The target is the ribonuclease VapC.

Target sequence: MSRPVLLDASAIIAYIRKEPGGEEVLQALMQGKQDFLVSAVQLVEVEGKLVSDGSFTPEQVRSRIHRLGHLLEVVPFEARAQKAAGFYYARRRPYDLSLGDALCLGLAEVLGADVMTAEQTWATIPDLPFQVLLIRRPSGEGA

Starting minibinder: MTEREIFRKRLRSNYDLIEKNYTKEEIKLVGVLFVEGDELTEEQKEKIAKMVRDDPELREKLQKLKPLFEDDEVFQEIVK

Predicted complex (target, then binder):
């Protein structure tokens, strides 16, 4: 009955790079009762960023993704999510959403999933039909 | 449902006992074993090995997972 949790690329990168909040990702995967998911499209971003900045070889990233498959499920981006993703992408500018971000949000909506992310701005998007689970604390709440 | 999906669901159902008996840091070490066991230091490996030796229920649950880790030397060494 619990809602699935869809991780975006930033959450996975934070774990692999040992960035702030990466421990919270592993902790959630180990202790959560939910199904944890990641889109194959988001994994393209994970590999691309980790390889292009020189942190990892493609083989090292793919090995980590394979082993992550013990704790989470890799899902396709399906055509039925296109309308929702397009909605978020068309309204991207106040939130600086990339195409990948919009695809993740759209997929979460059609899957009935909450999203787990390092992207602080996602928590400011109004009227999302799911929760945004931030892996690190918001730096400012307006003092 | 694939064999991997069945194992993943079984793995997830076994985490309840780990949560009840262990600190957050100990649970994290077991997670590192599952995802990136080659990053464990010798000290960390010994800590997990001690957990497995001292807790028959944990050992039994991890032994059920060995088929997912057939080619993982670190997992096989720790979970005998």
């Amino acid at each position: 009955m619990s809602r699935p949790v869809l991780l975006d690329a930033s959450a996975i990168i934070a774990y692999i790079r040992k960035e702030p909040g990466g421990e919270e990702v592993l902790q959630a995967l180990m202790q959560g009762k939910q199904d944890f998911l990641v889109s194959a499209v988001q994994l393209v971003e994970v590999e691309g960023k980790l390889v292009s900045d020189g942190s990892f070889t493609p083989e090292q990233v793919r090995s980590r993704i394979h082993r992550l498959g013990h704790l989470l499920e890799v899902v396709p981006f399906e055509a039925r999510a296109q309308k929702a993703a397009g909605f978020y992408y068309a309204r991207r500018r106040p939130y600086d959403l990339s195409l990948g971000d919009a695809l993740c949000l759209g997929l979460a909506e059609v899957l009935g999933a909450d999203v787990m992310t390092a992207e602080q701005t996602w928590a400011t998007i109004p009227d999302l039909p799911f929760q945004v689970l931030l892996i690190r604390r918001p730096s400012g709440e307006g003092a | 449902m694939t064999e991997r999906e069945i194992f993943r669901k079984r793995l997830r159902s076994n985490y309840d006992l780990i949560e009840k008996n262990y600190t957050k840091e100990e649970i994290k070490l077991v997670g590192v074993l599952f995802v990136e066991g080659d990053e464990l230091t010798e000290e960390q490996k010994e800590k997990i090995a001690k957990m497995v030796r001292d807790d028959p229920e944990l050992r039994e649950k991890l032994q059920k997972l060995k088929p997912l880790f057939e080619d993982d030397e670190v997992f096989q060494e720790i979970v005998k």

Every structure and binding outcome here is computed, and none is measured.

## Val35Trp

Does binding get better or worse with Val35Trp, in the binder's second helix? Worse, the prediction says. Valine rests against target Tyr15 and Leu68, and tryptophan may be too bulky there, though the variant yields no reliable pose to confirm this.

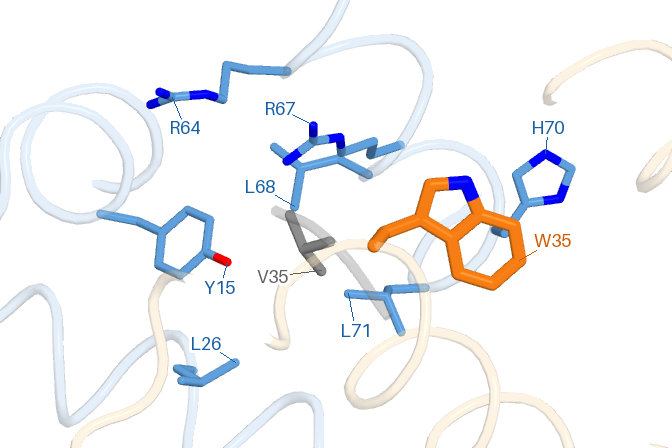
Val35Trp near target Tyr15 and Leu68, with the old side chain gray, the new one orange and target residues blue. Throughout, dashed lines are the polar contacts of just the one model drawn; only those that persist from model to model count as bonds in the text.

## Phe34Tyr

Were the binder to carry Phe34Tyr in helix 2, how would it fare? It is predicted to be on par with the parent sequence, which is retained. Both rings touch target Leu71. Tyrosine adds packing and a hydrogen bond with target His70, and its backbone bonds to Arg67, without evident benefit.

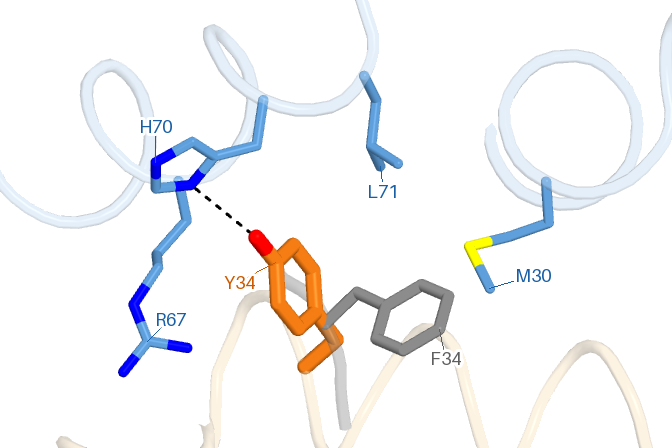
Phe34Tyr near target Arg67, His70 and Leu71.

## Glu36Trp

Is it true that Glu36Trp, in helix 2, would impair recognition? True, according to the prediction. Glutamate hydrogen-bonds to target Tyr15 and forms salt bridges with Lys18 and Arg64. The variant cannot be placed reliably, perhaps because a bulky neutral ring cannot replace those charge pairs.

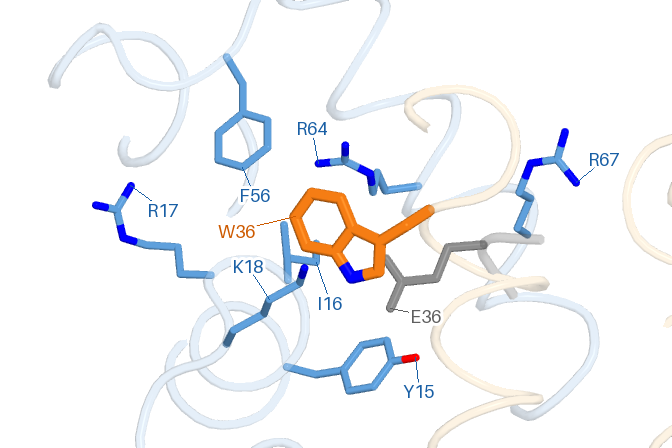
Glu36Trp near target Tyr15, Lys18 and Arg64.

## Ile27Leu

Would Ile27Leu, in helix 2, hurt how the binder sticks? No, it is predicted to help, and it joins the parent sequence. The side chain keeps target Gln31 and trades Met30 for Gln27. Meanwhile, binder Phe69 reaches target Met30, and binder Tyr15 reaches target Gly32. Leucine's different branching may let these surfaces settle together.

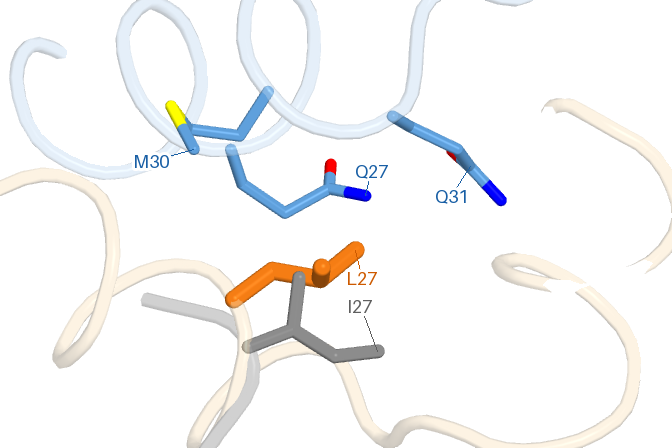
Ile27Leu near target Gln27, Met30 and Gln31.

## Tyr15Asn

Would Tyr15Asn, in the binder's first helix, be expected to raise or lower binding? Lower it, most likely. Tyrosine lies across target Gln31, Gly32 and Lys33, whereas asparagine finds no lasting partner, a plausible reason for the loss. The binder also shifts, and its Arg4 loses a hydrogen bond to the backbone of target His66.

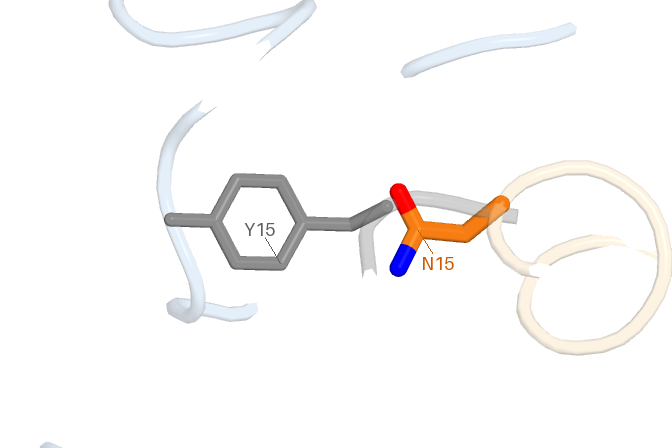
Tyr15Asn, with the old binder laid onto the new pose.

## Phe34Arg

What is the net effect of Phe34Arg in helix 2? A large loss in predicted binding. Phenylalanine sits against target His70 and Leu71, while the arginine variant has no dependable pose. A flexible, charged side chain probably suits this partly nonpolar patch poorly, especially beside target Arg67.

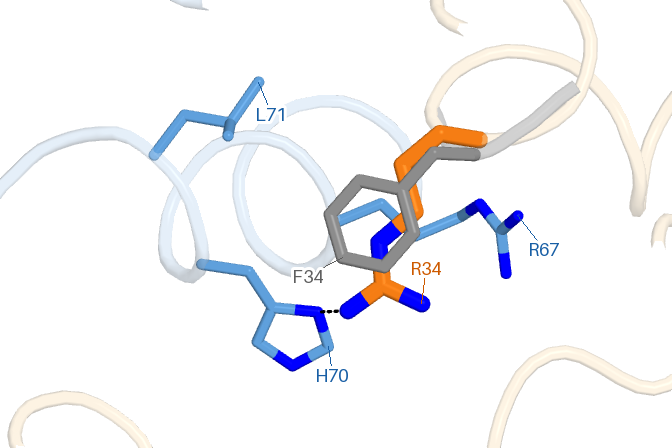
Phe34Arg near target Arg67, His70 and Leu71.

## Asn14Leu and Asp72Asn

Does binding get better or worse with Asn14Leu in helix 1 and Asp72Asn in a loop? Worse, as modelled. Neither residue at binder position 14 holds a target contact, but neutralizing Asp72 removes its salt bridge to target Arg67. Binder Arg4 and Arg8 also lose hydrogen bonds to the target backbone. The missing charge may matter, though neither mutation is tested alone.

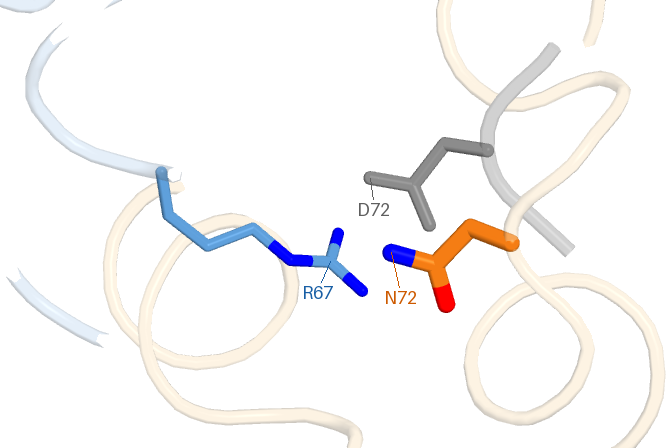
Asp72Asn near target Arg67.

## Ile18Val

How would a binder carrying Ile18Val in helix 1 fare? It is predicted to do worse than the parent sequence. Isoleucine presses against target Gln31, while valine only grazes Met30 and Gln31, suggesting it is too short. Binder Glu36 also loses its salt bridge to target Arg64.

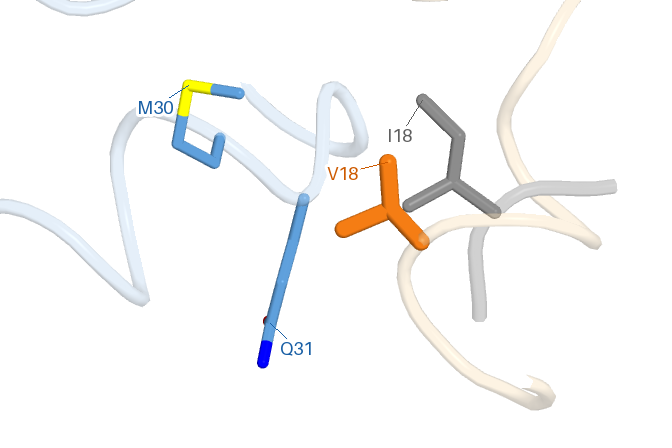
Ile18Val near target Met30 and Gln31.

## Tyr15Ser

Is it true that Tyr15Ser, in the binder's first helix, would impair recognition? Not true: predicted recognition improves greatly, and this variant becomes the parent sequence. Serine keeps contact with target Gly32 and Lys33, and its backbone hydrogen-bonds to Gln31. Binder Glu19 now meets target Gln31 and Lys33, and binder Arg12 bonds to target Ser2. A very small side chain may let the helix sit closer.

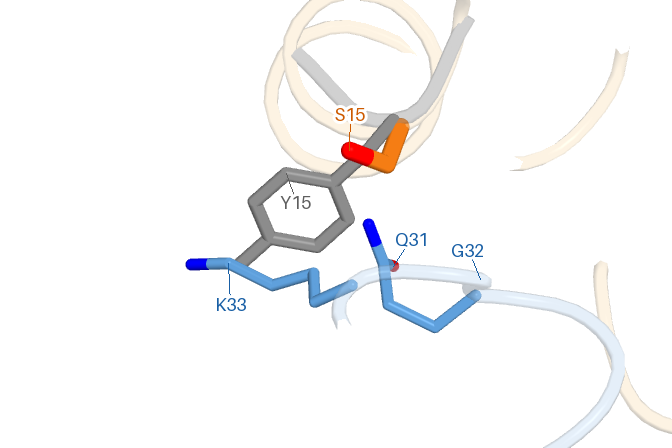
Tyr15Ser near target Gln31, Gly32 and Lys33.

## Phe34Tyr revisited

Would Phe34Tyr hurt now that the binder carries Leu27 and Ser15? Yes, it is predicted to. Both rings contact target His70 and Leu71, and the backbone bond to Arg67 persists, so local contacts do not explain the drop. Farther away, binder Arg4 loses its bond to the backbone of target His66.

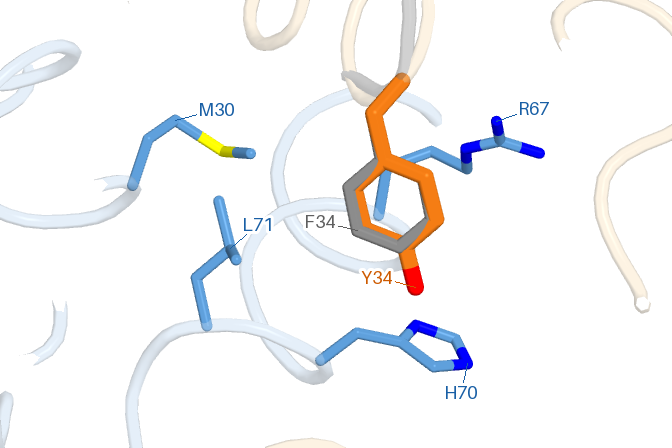
Phe34Tyr near target Met30, Arg67, His70 and Leu71.

## Arg4Ser and Asp72Gln

Would Arg4Ser in helix 1, with the loop mutation Asp72Gln, be expected to raise or lower binding? Lower it, most likely. Arginine hydrogen-bonds to target His66 and lies along Gly69 and His70, while serine offers just a bond to His70. Glutamine gives up the salt bridge to target Arg67. Either loss could contribute.

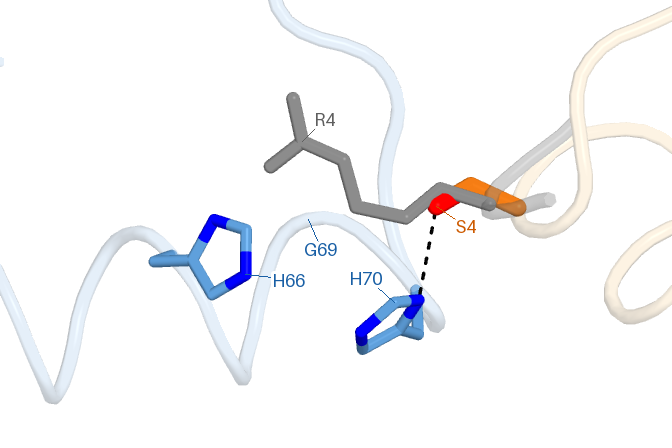
Arg4Ser near target His66, Gly69 and His70.

## Ser13Ala and Val35Gln

What is the net effect of Ser13Ala in helix 1 plus Val35Gln in helix 2? A predicted gain in binding, and both are carried forward. Binder position 13 has no stable target contact either way. Valine touches target Tyr15, Arg64 and Leu68, whereas glutamine lies against Arg67, Leu68 and Leu71 and hydrogen-bonds to the backbone of the first two. Those bonds may help, as may alanine's preference for helices, but the effects cannot be separated.

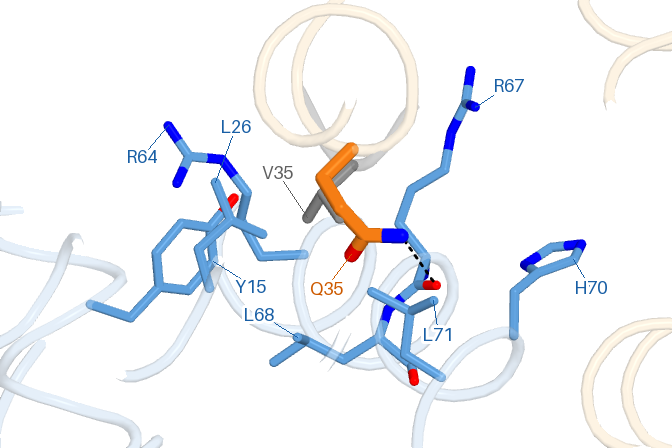
Val35Gln near target Arg67, Leu68 and Leu71.

## Lys28Ser and Gln35Asp

Does binding get better or worse with Lys28Ser and Gln35Asp, both in helix 2? Worse, by prediction. Serine replaces lysine's salt bridges to target Glu23 and Glu24 with hydrogen bonds to Glu23 and Gln27. Aspartate pairs with target Arg64 and bonds to Tyr15, but forfeits glutamine's hold on the target backbone. Together, the new contacts apparently fail to repay the old.

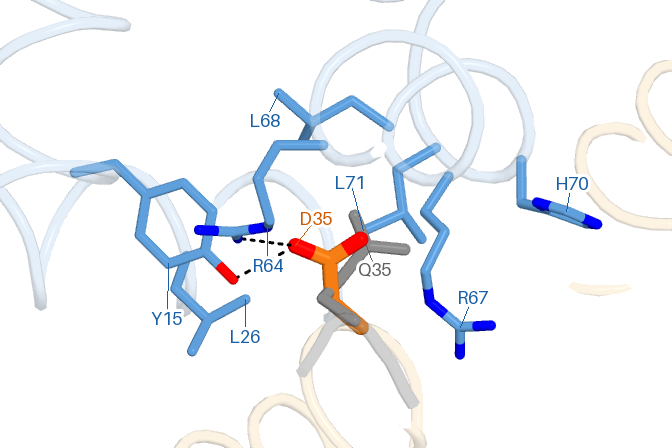
Gln35Asp near target Tyr15, Arg64 and Leu71.

## Ser15Gln

Were helix 1 to carry Ser15Gln, how would the binder fare? Far worse than the parent sequence, as computed. Serine nestles against target Gly32 and Lys33 with a backbone bond to Gln31, while glutamine merely brushes this stretch. Binder Leu11 and Arg12 lose contacts too, suggesting that the longer side chain unseats the helix.

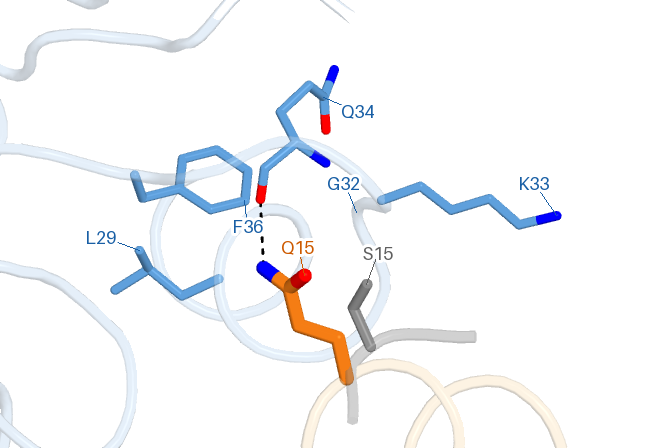
Ser15Gln near target Gly32 and Lys33, with the old binder laid onto the new pose.

## Asp16Glu

Is it true that Asp16Glu, in helix 1, would impair recognition? Not true: predicted recognition stays about level, and the parent sequence stands. Aspartate forms a salt bridge with target Lys33 that glutamate does not maintain. That bridge seems dispensable, perhaps because binder Glu19 pairs with the same lysine.

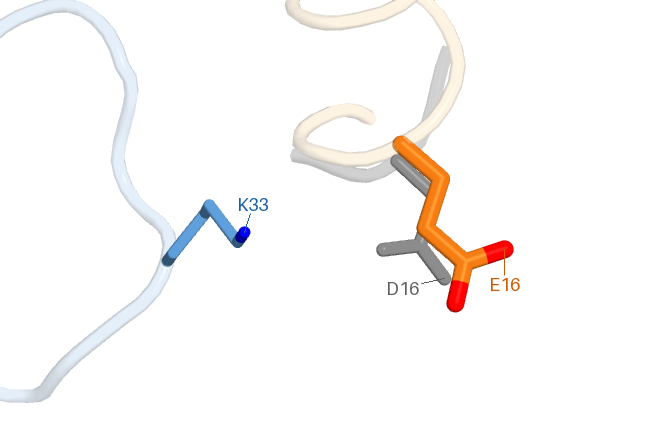
Asp16Glu near target Lys33.

## Glu19Trp and Asp72Trp

Would Glu19Trp in helix 1 and Asp72Trp in the loop hurt how the binder sticks? Yes, they are predicted to hurt badly. Salt bridges to target Lys33 and Arg67 give way to tryptophan contacts with Met30, Gln31 and Arg67. Binder Arg12 gains bonds to the target backbone, but binder Leu11 leaves target Met30 and Gly32. Bulk appears a poor substitute for charge at one or both sites.

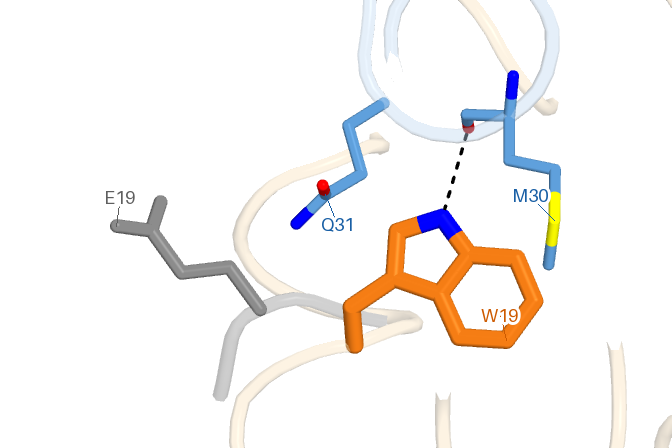
Glu19Trp near target Met30 and Gln31, with the old binder laid onto the new pose.

## Glu19Tyr and Val32Leu

Would Glu19Tyr in helix 1, with Val32Leu in helix 2, be expected to raise or lower binding? Lower it sharply, most likely. Tyrosine keeps target Gln31 but loses the Lys33 salt bridge, while binder position 32 goes from grazing target Leu26 to grazing Lys18. The binder shifts, and its Glu3 and Arg4 lose hydrogen bonds to target His70 and His66. Either mutation could be responsible.

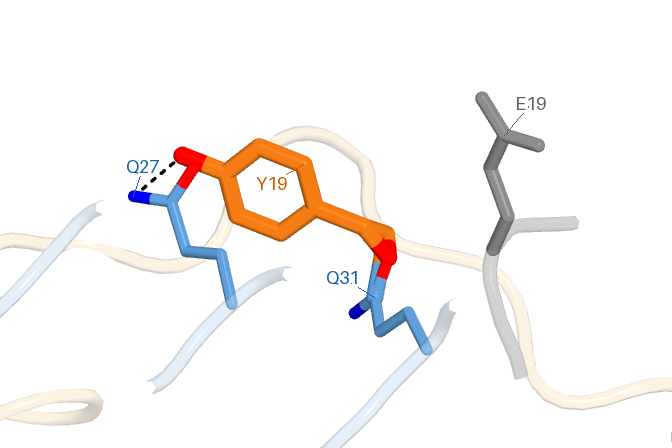
Glu19Tyr near target Gln27 and Gln31, with the old binder laid onto the new pose.

## What the predictions favor

The best design overall carries Ser13Ala, Tyr15Ser, Ile27Leu and Val35Gln. It has a confidently modelled interface and is predicted to bind far better than the start.

Final sequence: MTEREIFRKRLRANSDLIEKNYTKEELKLVGVLFQEGDELTEEQKEKIAKMVRDDPELREKLQKLKPLFEDDEVFQEIVK

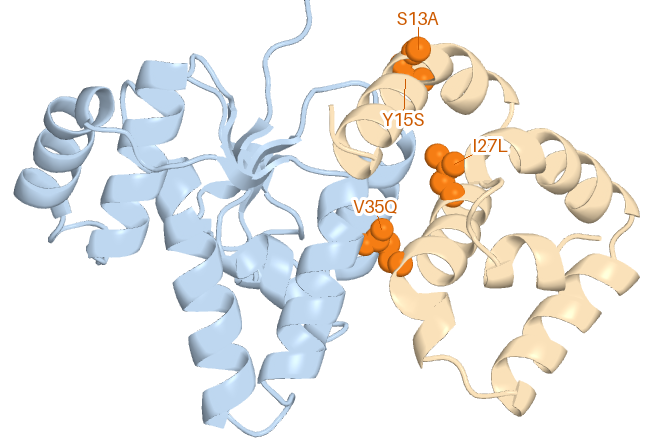
The final complex, with the target pale blue, the binder pale orange and side chains that differ from the start as orange spheres.

The binder's first two helices carry most of the interface. In helix 1, the predictions favor a small serine at 15 against target Gly32 and Lys33, and isoleucine's reach at 18. In helix 2, they favor leucine at 27 beside target Gln31, phenylalanine at 34 against target His70 and Leu71, and glutamate at 36 near target Tyr15 and Lys18.

Paired mutations give less direct support for arginine at binder position 4 and glutamine at 35, both bonding to the target backbone. The same goes for complementary charges: binder Glu19 facing target Lys33, binder Lys28 facing target Glu23 and Glu24, and binder Asp72 facing target Arg67.

The predictions argue against asparagine or glutamine at binder position 15, valine at 18, arginine or tyrosine at 34, and tryptophan at 35 or 36. They also disfavor the combinations that put large aromatic rings at 19 or remove the charge at 72.